User: The target is the lysozyme inhibitor LprI N-terminal domain-containing protein of Enhygromyxa salina: MTNRVSLSLALLLTTLTLTACGPSADDEAKMKEKMALETARAELMLNAPDCESLEVSLTEFKATNADKLASLDTWWVALGDGAKDKLIEANKAEWDRQSGAMIKASACSEALKAGL

The starting binder is an antibody Fv: VH: EVKLHQSGAELVNPGASVKISCKAPGYGFNHNFIEWVKQRPGHGLEWIGEIRLSSGKANYNEKFKDKATFTADTSSNTAYMQLSSLTSDDSAVYYCAKDAFFYWGQGTTVTVSS VL: DIELTQSPSSMYASLGERVTITCKASQDVNDLLNWFQQKPGKSPKTLIYHADILGDGVPSRFSGSGSGQDYSLIISSLEFEDMGIYYCLQHNSLPNTFGGGTKLELK

Structure prediction before any mutation:
Amino acid sequence: MTNRVSLSLALLLTTLTLTACGPSADDEAKMKEKMALETARAELMLNAPDCESLEVSLTEFKATNADKLASLDTWWVALGDGAKDKLIEANKAEWDRQSGAMIKASACSEALKAGL
Amino acid sequence: EVKLHQSGAELVNPGASVKISCKAPGYGFNHNFIEWVKQRPGHGLEWIGEIRLSSGKANYNEKFKDKATFTADTSSNTAYMQLSSLTSDDSAVYYCAKDAFFYWGQGTTVTVSS
Amino acid sequence: DIELTQSPSSMYASLGERVTITCKASQDVNDLLNWFQQKPGKSPKTLIYHADILGDGVPSRFSGSGSGQDYSLIISSLEFEDMGIYYCLQHNSLPNTFGGGTKLELK
């Protein structure tokens, strides 16, 4: 009798958990990689002494990280909005910081200005 | 230049509702939040809450939870705030802002008549 | 809720003076601290983002500094057009919160 009640409670809790549109553990790991790369890029943007050095640094960053950036972008584009919302909220500080970096960099680059 | 365009001034009766719009440009982080801010005459700024345009996900300041309702129209890149059960305390200028408060709308004045 | 305490609440200063306005947070806001200027009848204008990043088109006499809980806005040489009310904002933790404002008036 106690096992049947315990199983019913576990199933109900599992059902409630599964109905929440949350990111998977794999999604959380990919978000961590995304945030690490985008934070590194933001540091280049925020710390560049001039536009010419920024363009050089961003070109090198893109070349060095081309495969990982492409893989993460494909994952991000395909990700459902519910999971995106939760991942963004969990990383709000880094997300907002990148907005400032992109705004600063857009003064130097027509391509960045166009992408904003 | 990034500009947010808000709907025009409103003169409304007590107890009524009003809906304010905020149109954002179609560039940038499509998943960025639109922030809503209240300023009563001679008072400072108060954060009402935020909505993410792409998903409609909203976060409310507890103080405004029963006063404000956010919606979004992704196709027009427009956020809306509805204020309900209006009283004289709701007479204020309401702002929208984007990109972590970096860009601001021009403000919408709401006046609740007696 | 993170409380932001601005000091002073109001001040008078002369043209050419160095002005410092402070914002103290009740807890660490991880440099997610913005400064705004609001002139009478106008919307807020972003002066400083992320504690020390100068806003677009903002004169270089404005600067921001600080970290953790303690932040400052500095005007190196006050100009007539700098009259208005200055606000800080933290956006590290919900709810986002503003400081009470600092009214800056010219002598």

Where is the site?

Expert: It is a mostly helical surface, mixing charged residues such as Asp85 and Arg97 with nonpolar ones such as Met102 and Ile103. Target residues have no prefix here, while H: and L: mark the antibody's heavy and light chains, each numbered sequentially. Every structure and outcome is computed, and none is measured.

User: Does changing H:serine 55 to leucine, H:aspartate 99 to glutamate and L:tyrosine 49 to glutamate hurt or help predicted binding?

Expert: It is predicted to hurt. H:Ser55 in CDR-H2 hydrogen-bonds to Asp85, and H:Asp99 in CDR-H3 grazes Ser99 and Ile103. The framework residue L:Tyr49 rests on Gly100 and hydrogen-bonds to the backbone of Asp96 and Arg97. The mutant has no reliable placement, and no mutation can be singled out. The start remains the working design.

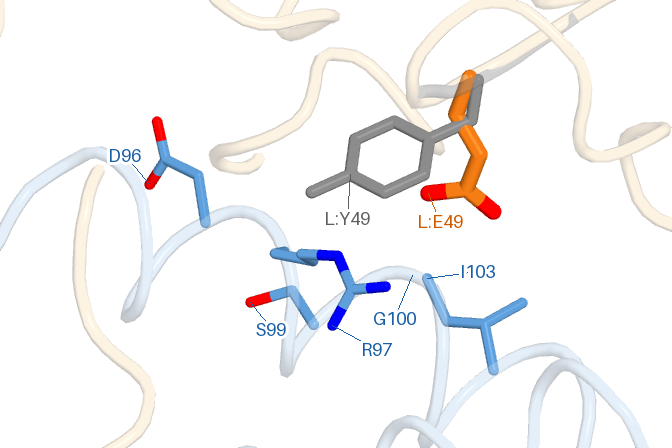
L:Tyrosine 49 to glutamate, overlaid on the earlier pose near Asp96, Arg97 and Gly100, with the old side chain gray, the new orange and target residues blue. Here and below, any dashes link polar atoms that lie close in one sampled model; the text goes by what most predictions agree on, which may be fewer bonds.

User: Is H:glycine 28 to serine with L:tyrosine 49 to lysine predicted to bind less well than the working design?

Expert: Yes, weaker binding is predicted, and the pose becomes uncertain. H:Gly28 in CDR-H1 has no steady contact to lose, while lysine replaces the ring lying on Gly100 and may bring positive charge near Arg97. Either mutation could be responsible.

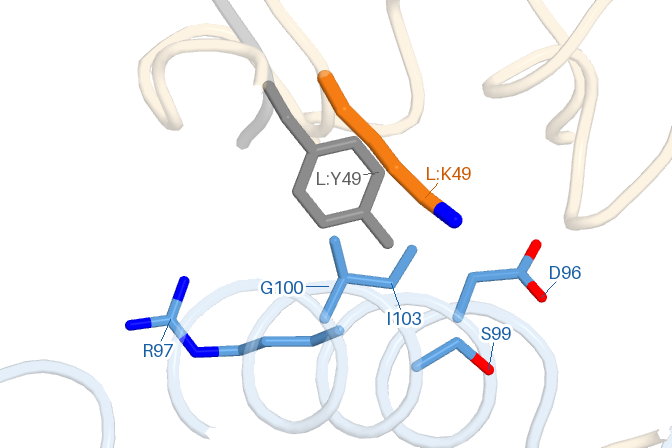
L:Tyrosine 49 to lysine, near Asp96, Arg97 and Gly100.

User: How does H:arginine 52 to isoleucine affect recognition of the target?

Expert: Predicted recognition suffers. This CDR-H2 arginine lies against Asp85 and Ile88 and forms a salt bridge with Asp85. Isoleucine is shorter and cannot pair with an acid, which probably explains why the mutant finds no dependable pose.

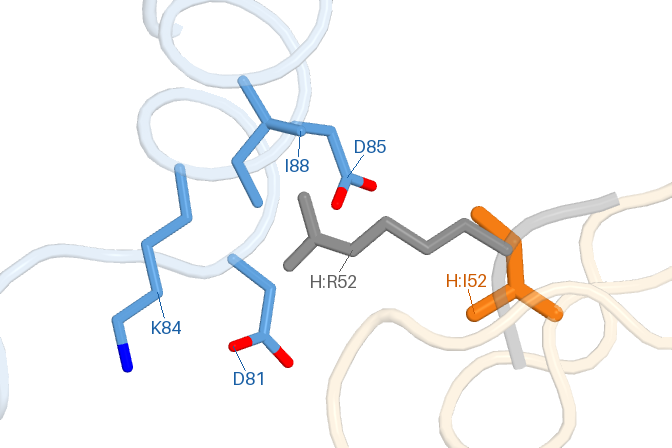
H:Arginine 52 to isoleucine, near Asp85 and Ile88.

User: Does H:asparagine 32 to threonine help or hurt?

Expert: It hurts in the prediction, leaving the docking unresolved. H:Asn32 in CDR-H1 only brushes Trp95, so its contacts don't explain the loss. Threonine, which branches close to the backbone, might disturb the loop.

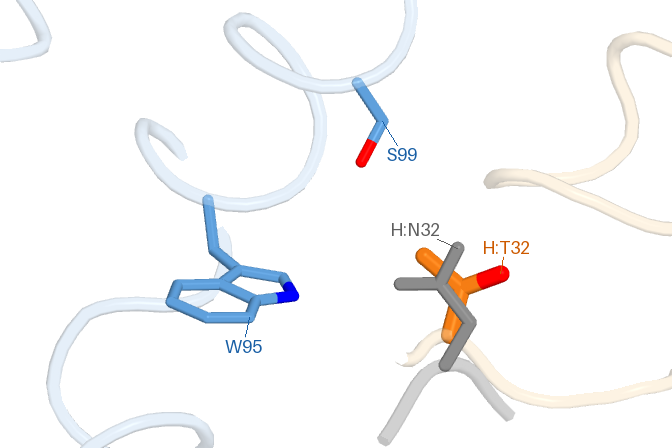
H:Asparagine 32 to threonine, near Trp95 and Ser99.

User: Is weaker binding expected from H:tyrosine 27 to histidine, H:glycine 28 to proline and H:phenylalanine 33 to methionine?

Expert: No, comparable binding is expected. In CDR-H1, positions 27 and 28 make no steady contact before or after, and methionine loses only a faint touch on Ile88. Elsewhere, H:Ser55 and L:His50 lose their hydrogen bonds to Asp85 and Arg97, but L:His50 finds the Ala93 backbone and L:Leu32 meets Lys92 and Asp96. These exchanges seem to balance, and the mutations are not kept.

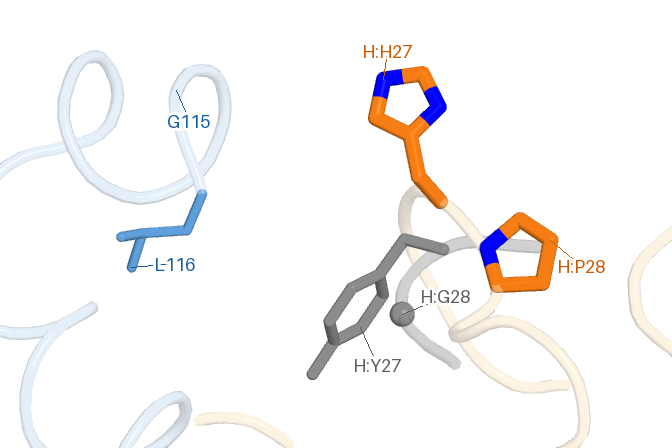
H:Tyrosine 27 to histidine and H:glycine 28 to proline, with Gly115 and Leu116.

User: What happens to recognition with H:glutamate 50 to tyrosine, H:alanine 100 to arginine and H:phenylalanine 102 to methionine?

Expert: It is predicted to suffer badly, with no trustworthy pose. Beforehand, H:Glu50 in CDR-H2 just reaches Lys92, while in CDR-H3, H:Ala100 sits against Asp96 and H:Phe102 against Ile103. The mutant removes an acid near a lysine, puts a long charged side chain in a small one's place and gives up an aromatic contact. Any of these could contribute.

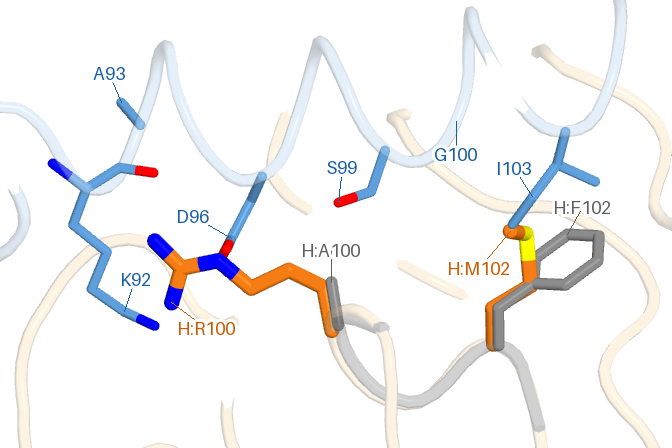
H:Alanine 100 to arginine and H:phenylalanine 102 to methionine, overlaid on the earlier pose near Asp96 and Ile103.

User: Is H:asparagine 59 to lysine with H:phenylalanine 102 to glutamine a help or a hindrance?

Expert: A predicted hindrance, and the binding geometry is unclear. H:Asn59 in CDR-H2 lightly touches Glu89, which a lysine could in principle pair with. Polar glutamine, however, is a poor substitute for a ring against Ile103. That is a plausible cause, though this mutant doesn't isolate it.

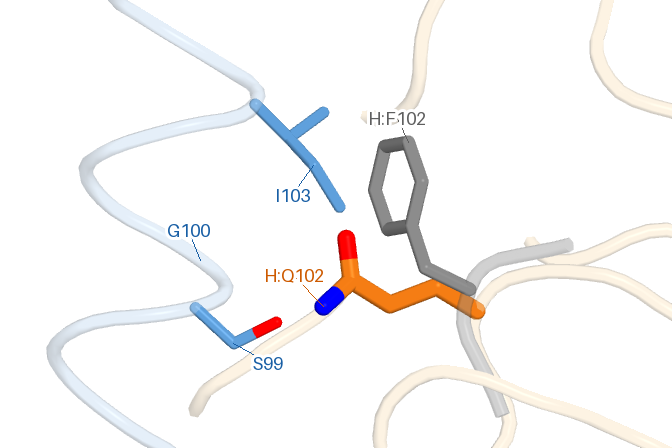
H:Phenylalanine 102 to glutamine, near Gly100 and Ile103.

User: Would one anticipate a drop in predicted binding from H:tyrosine 103 to isoleucine, L:tyrosine 49 to glutamate and L:asparagine 92 to tyrosine?

Expert: No, similar binding is predicted. The CDR-H3 isoleucine keeps the tyrosine's contact with the target's Ile103, and L:Tyr92 in CDR-L3 stays marginal, grazing Lys92. L:Glu49 loses the backbone hydrogen bonds and scarcely reaches Gly100, and L:His50 loses its bond to Arg97. Perhaps in compensation, H:Asn32 hydrogen-bonds to Ser99 and H:Asp99 settles against Ile103. So L:Tyr49 appears replaceable in some settings, but the working design stays unchanged.

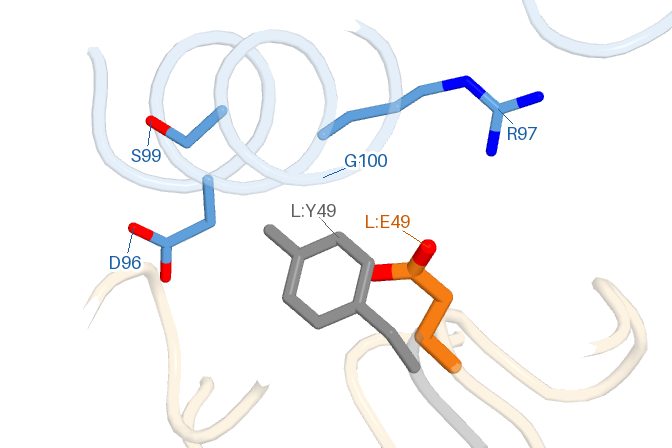
L:Tyrosine 49 to glutamate, near Asp96, Arg97 and Gly100.

User: Could you explain the effect of L:asparagine 96 to threonine on recognition?

Expert: Modelled recognition worsens, and the mutant cannot be placed with confidence. This CDR-L3 asparagine makes only glancing contact with Lys92, too little to account for the result. It may instead support the loop's shape.

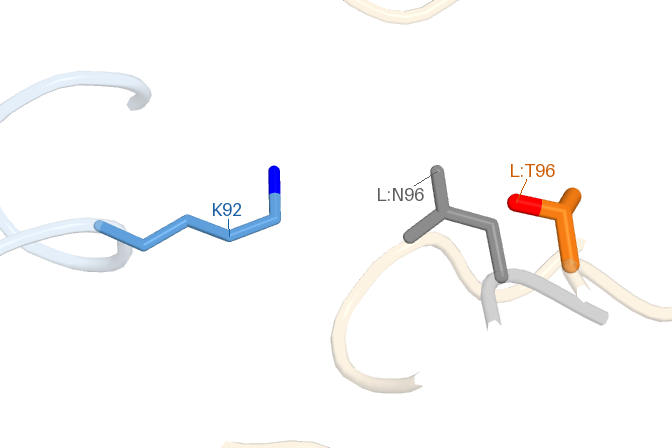
L:Asparagine 96 to threonine, near Lys92.

User: Does H:histidine 31 to tryptophan hurt or help?

Expert: Neither, by prediction. The CDR-H1 histidine skims Trp76, Lys84 and Ile88, whereas the larger ring presses on Asp81, Lys84 and Ile88. The binder shifts, bringing L:Leu32 onto Lys92 but breaking the hydrogen bonds of H:Ser55 to Asp85 and L:His50 to Arg97. The extra packing apparently just offsets those losses, and tryptophan is not kept.

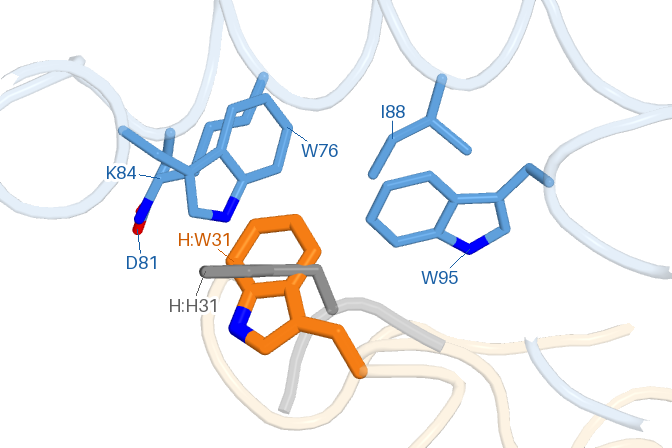
H:Histidine 31 to tryptophan, near Asp81, Lys84 and Ile88.

User: Would L:histidine 50 to tyrosine with L:asparagine 96 to glutamine be expected to bind less well?

Expert: Yes, weaker binding is expected, without a settled pose. L:His50 in CDR-L2 lies against Arg97 and hydrogen-bonds to it, but other mutants lose that bond at no net cost. Tyrosine's bulk might matter, or the trouble may lie in replacing L:Asn96 near Lys92, as with threonine.

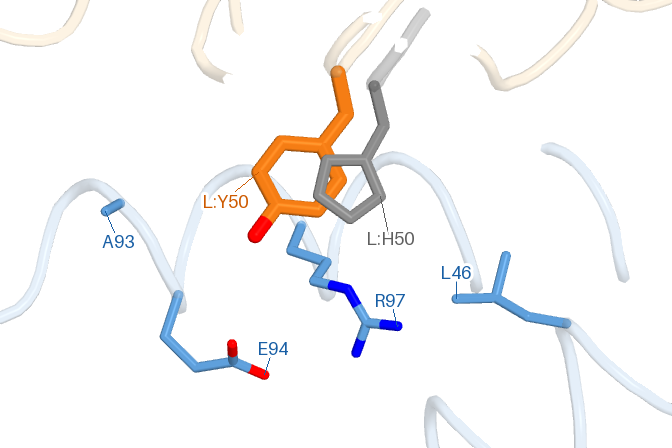
L:Histidine 50 to tyrosine, near Leu46, Ala93 and Arg97.

User: How is recognition affected by H:tyrosine 103 to phenylalanine with L:leucine 32 to arginine?

Expert: Predicted recognition declines, and no clear pose emerges. Phenylalanine keeps a ring that could meet the target's Ile103. In CDR-L1, arginine replaces a nonpolar contact on Ala93 with positive charge near Lys92 and Arg97. That looks the likelier problem, although the two are not separated.

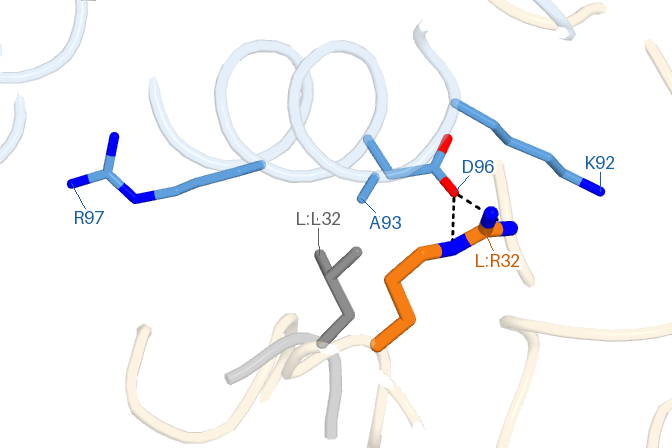
L:Leucine 32 to arginine, near Lys92, Ala93 and Arg97.

User: Does H:alanine 100 to isoleucine hurt or help?

Expert: It is predicted to help. Isoleucine still sits against Asp96, with more nonpolar surface to offer the helix. H:Phe29 gains contact with Leu116 and H:Asn30 hydrogen-bonds to Asp96 and Ser99, while L:His50 loses its bond to Arg97. Moderate uncharged bulk seems to seat the heavy chain better, and this mutant becomes the working design.

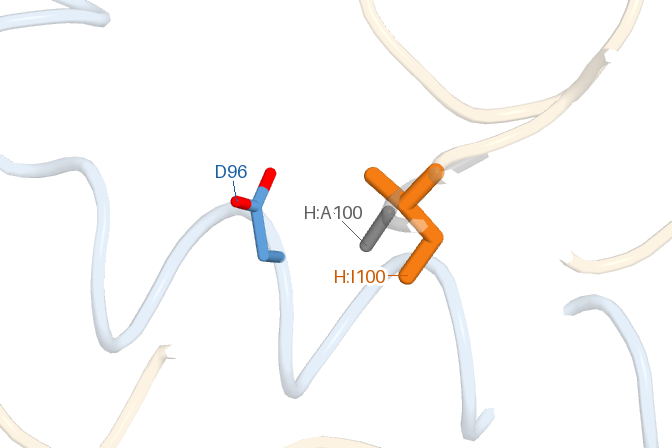
H:Alanine 100 to isoleucine, beside Asp96.

User: Against that design, is weaker binding predicted for H:phenylalanine 29 to proline, H:arginine 52 to lysine and H:aspartate 99 to threonine?

Expert: Yes, the mutant is predicted to bind less well. H:Phe29 in CDR-H1 nestles among Met102, Ile103, Ser106 and Leu116, and its backbone hydrogen-bonds to Ser99. Proline, lacking both an aromatic ring and a backbone NH, keeps none of this. The pose shifts, and H:Asn30 loses Asp96 and Ser99. Lysine preserves the Asp85 salt bridge and threonine the Ile103 contact, so proline is the main suspect. None is carried forward.

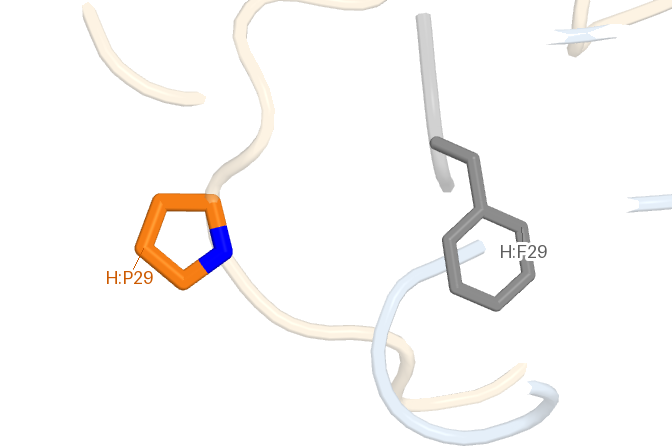
H:Phenylalanine 29 to proline, with the old binder overlaid on the new pose and no target residue close enough to draw.

User: What do H:phenylalanine 33 to tyrosine, H:lysine 57 to phenylalanine and L:asparagine 30 to glutamate do to recognition?

Expert: Predicted recognition improves greatly. H:Phe33 has no steady contact, but tyrosine lies against Lys92 and hydrogen-bonds to Glu89, as its added hydroxyl allows. In CDR-H2, H:Phe57 trades the lysine's Asp85 salt bridge for packing over Asp85 and Glu89. In CDR-L1, L:Asn30 only grazes Ala93, whereas glutamate makes a salt bridge and a backbone hydrogen bond with Arg97.

The pose shifts, adding salt bridges from H:Glu50 to Lys92 and H:Arg52 to Glu89. H:Phe29 exchanges Leu116 for Lys113, and H:Asn30 loses its bonds to Asp96 and Ser99. Better charge matching probably contributes, but the credit belongs to the set, and all three enter the working design.

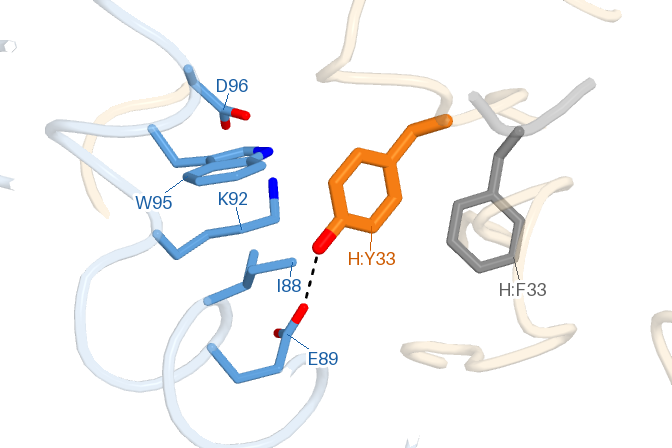
H:Phenylalanine 33 to tyrosine, near Glu89 and Lys92.

User: Does adding H:histidine 31 to asparagine and H:aspartate 99 to leucine hurt or help?

Expert: The prediction is that it helps. H:His31 now rests on Trp95, while the smaller asparagine instead touches and hydrogen-bonds to Ser99. H:Asp99 hardly reaches Ile103, whereas leucine fits against Ile103 and Leu116, a patch that should suit a hydrocarbon better than a charge. L:His91 also gains a hydrogen bond to Asp96, and H:Phe29 leaves Lys113. Both mutations join the working design, their separate shares unknown.

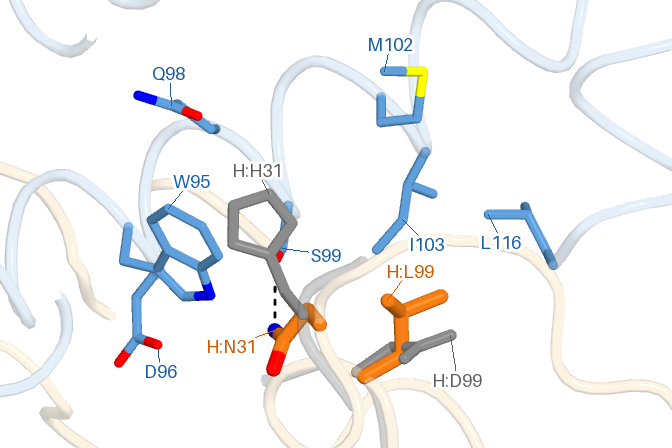
H:Histidine 31 to asparagine and H:aspartate 99 to leucine, near Trp95, Ser99, Ile103 and Leu116.

User: Would the L:leucine 94 to proline mutant be expected to bind less well?

Expert: No, comparable binding is predicted. The CDR-L3 leucine leans on Lys92, and proline has no steady contact. That packing seems dispensable, perhaps because H:Tyr33 and H:Glu50 also engage Lys92 in the working design. With nothing gained, leucine stays.

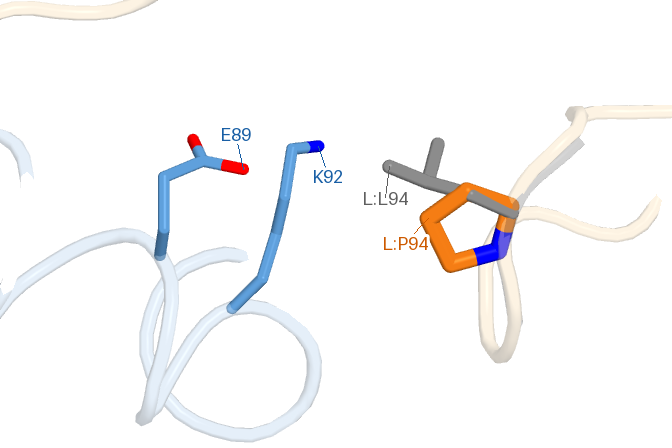
L:Leucine 94 to proline, near Glu89 and Lys92.

User: Which design comes out best overall?

Expert: The working design, carrying H:Asn31, H:Tyr33, H:Phe57, H:Leu99, H:Ile100 and L:Glu30, has a confidently modelled interface and is predicted to bind far better than the start: VH: EVKLHQSGAELVNPGASVKISCKAPGYGFNNNYIEWVKQRPGHGLEWIGEIRLSSGFANYNEKFKDKATFTADTSSNTAYMQLSSLTSDDSAVYYCAKLIFFYWGQGTTVTVSS VL: DIELTQSPSSMYASLGERVTITCKASQDVEDLLNWFQQKPGKSPKTLIYHADILGDGVPSRFSGSGSGQDYSLIISSLEFEDMGIYYCLQHNSLPNTFGGGTKLELK

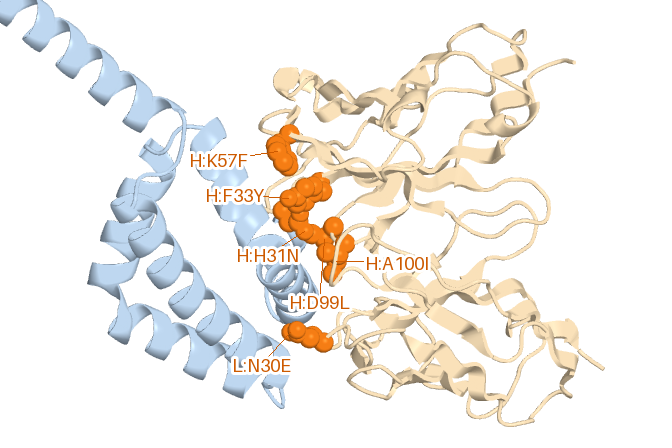
The whole final complex, with the target pale blue, the binder pale orange and side chains that differ from the start as orange spheres.

User: So what does this target want from a binder?

Expert: The predictions favor complementary charges along the helical face: H:Arg52 for Asp85 and Glu89, H:Glu50 for Lys92, and L:Glu30 for Arg97. Aromatic H:Tyr33 and H:Phe57 pack along the same face, with hydrogen bonds from H:Tyr33 to Glu89, H:Asn31 to Ser99 and L:His91 to Asp96. Around Met102, Ile103 and Leu116 they favor nonpolar side chains, namely H:Phe29, H:Leu99, H:Ile100 and H:Phe102.

They argue against removing the charge of H:Arg52, or putting threonine at H:Asn32 or L:Asn96 despite their slight contacts. Less certainly, since these come in combinations, they discourage proline at H:Phe29, arginine at H:Ile100 or L:Leu32, and giving up the ring of H:Phe102.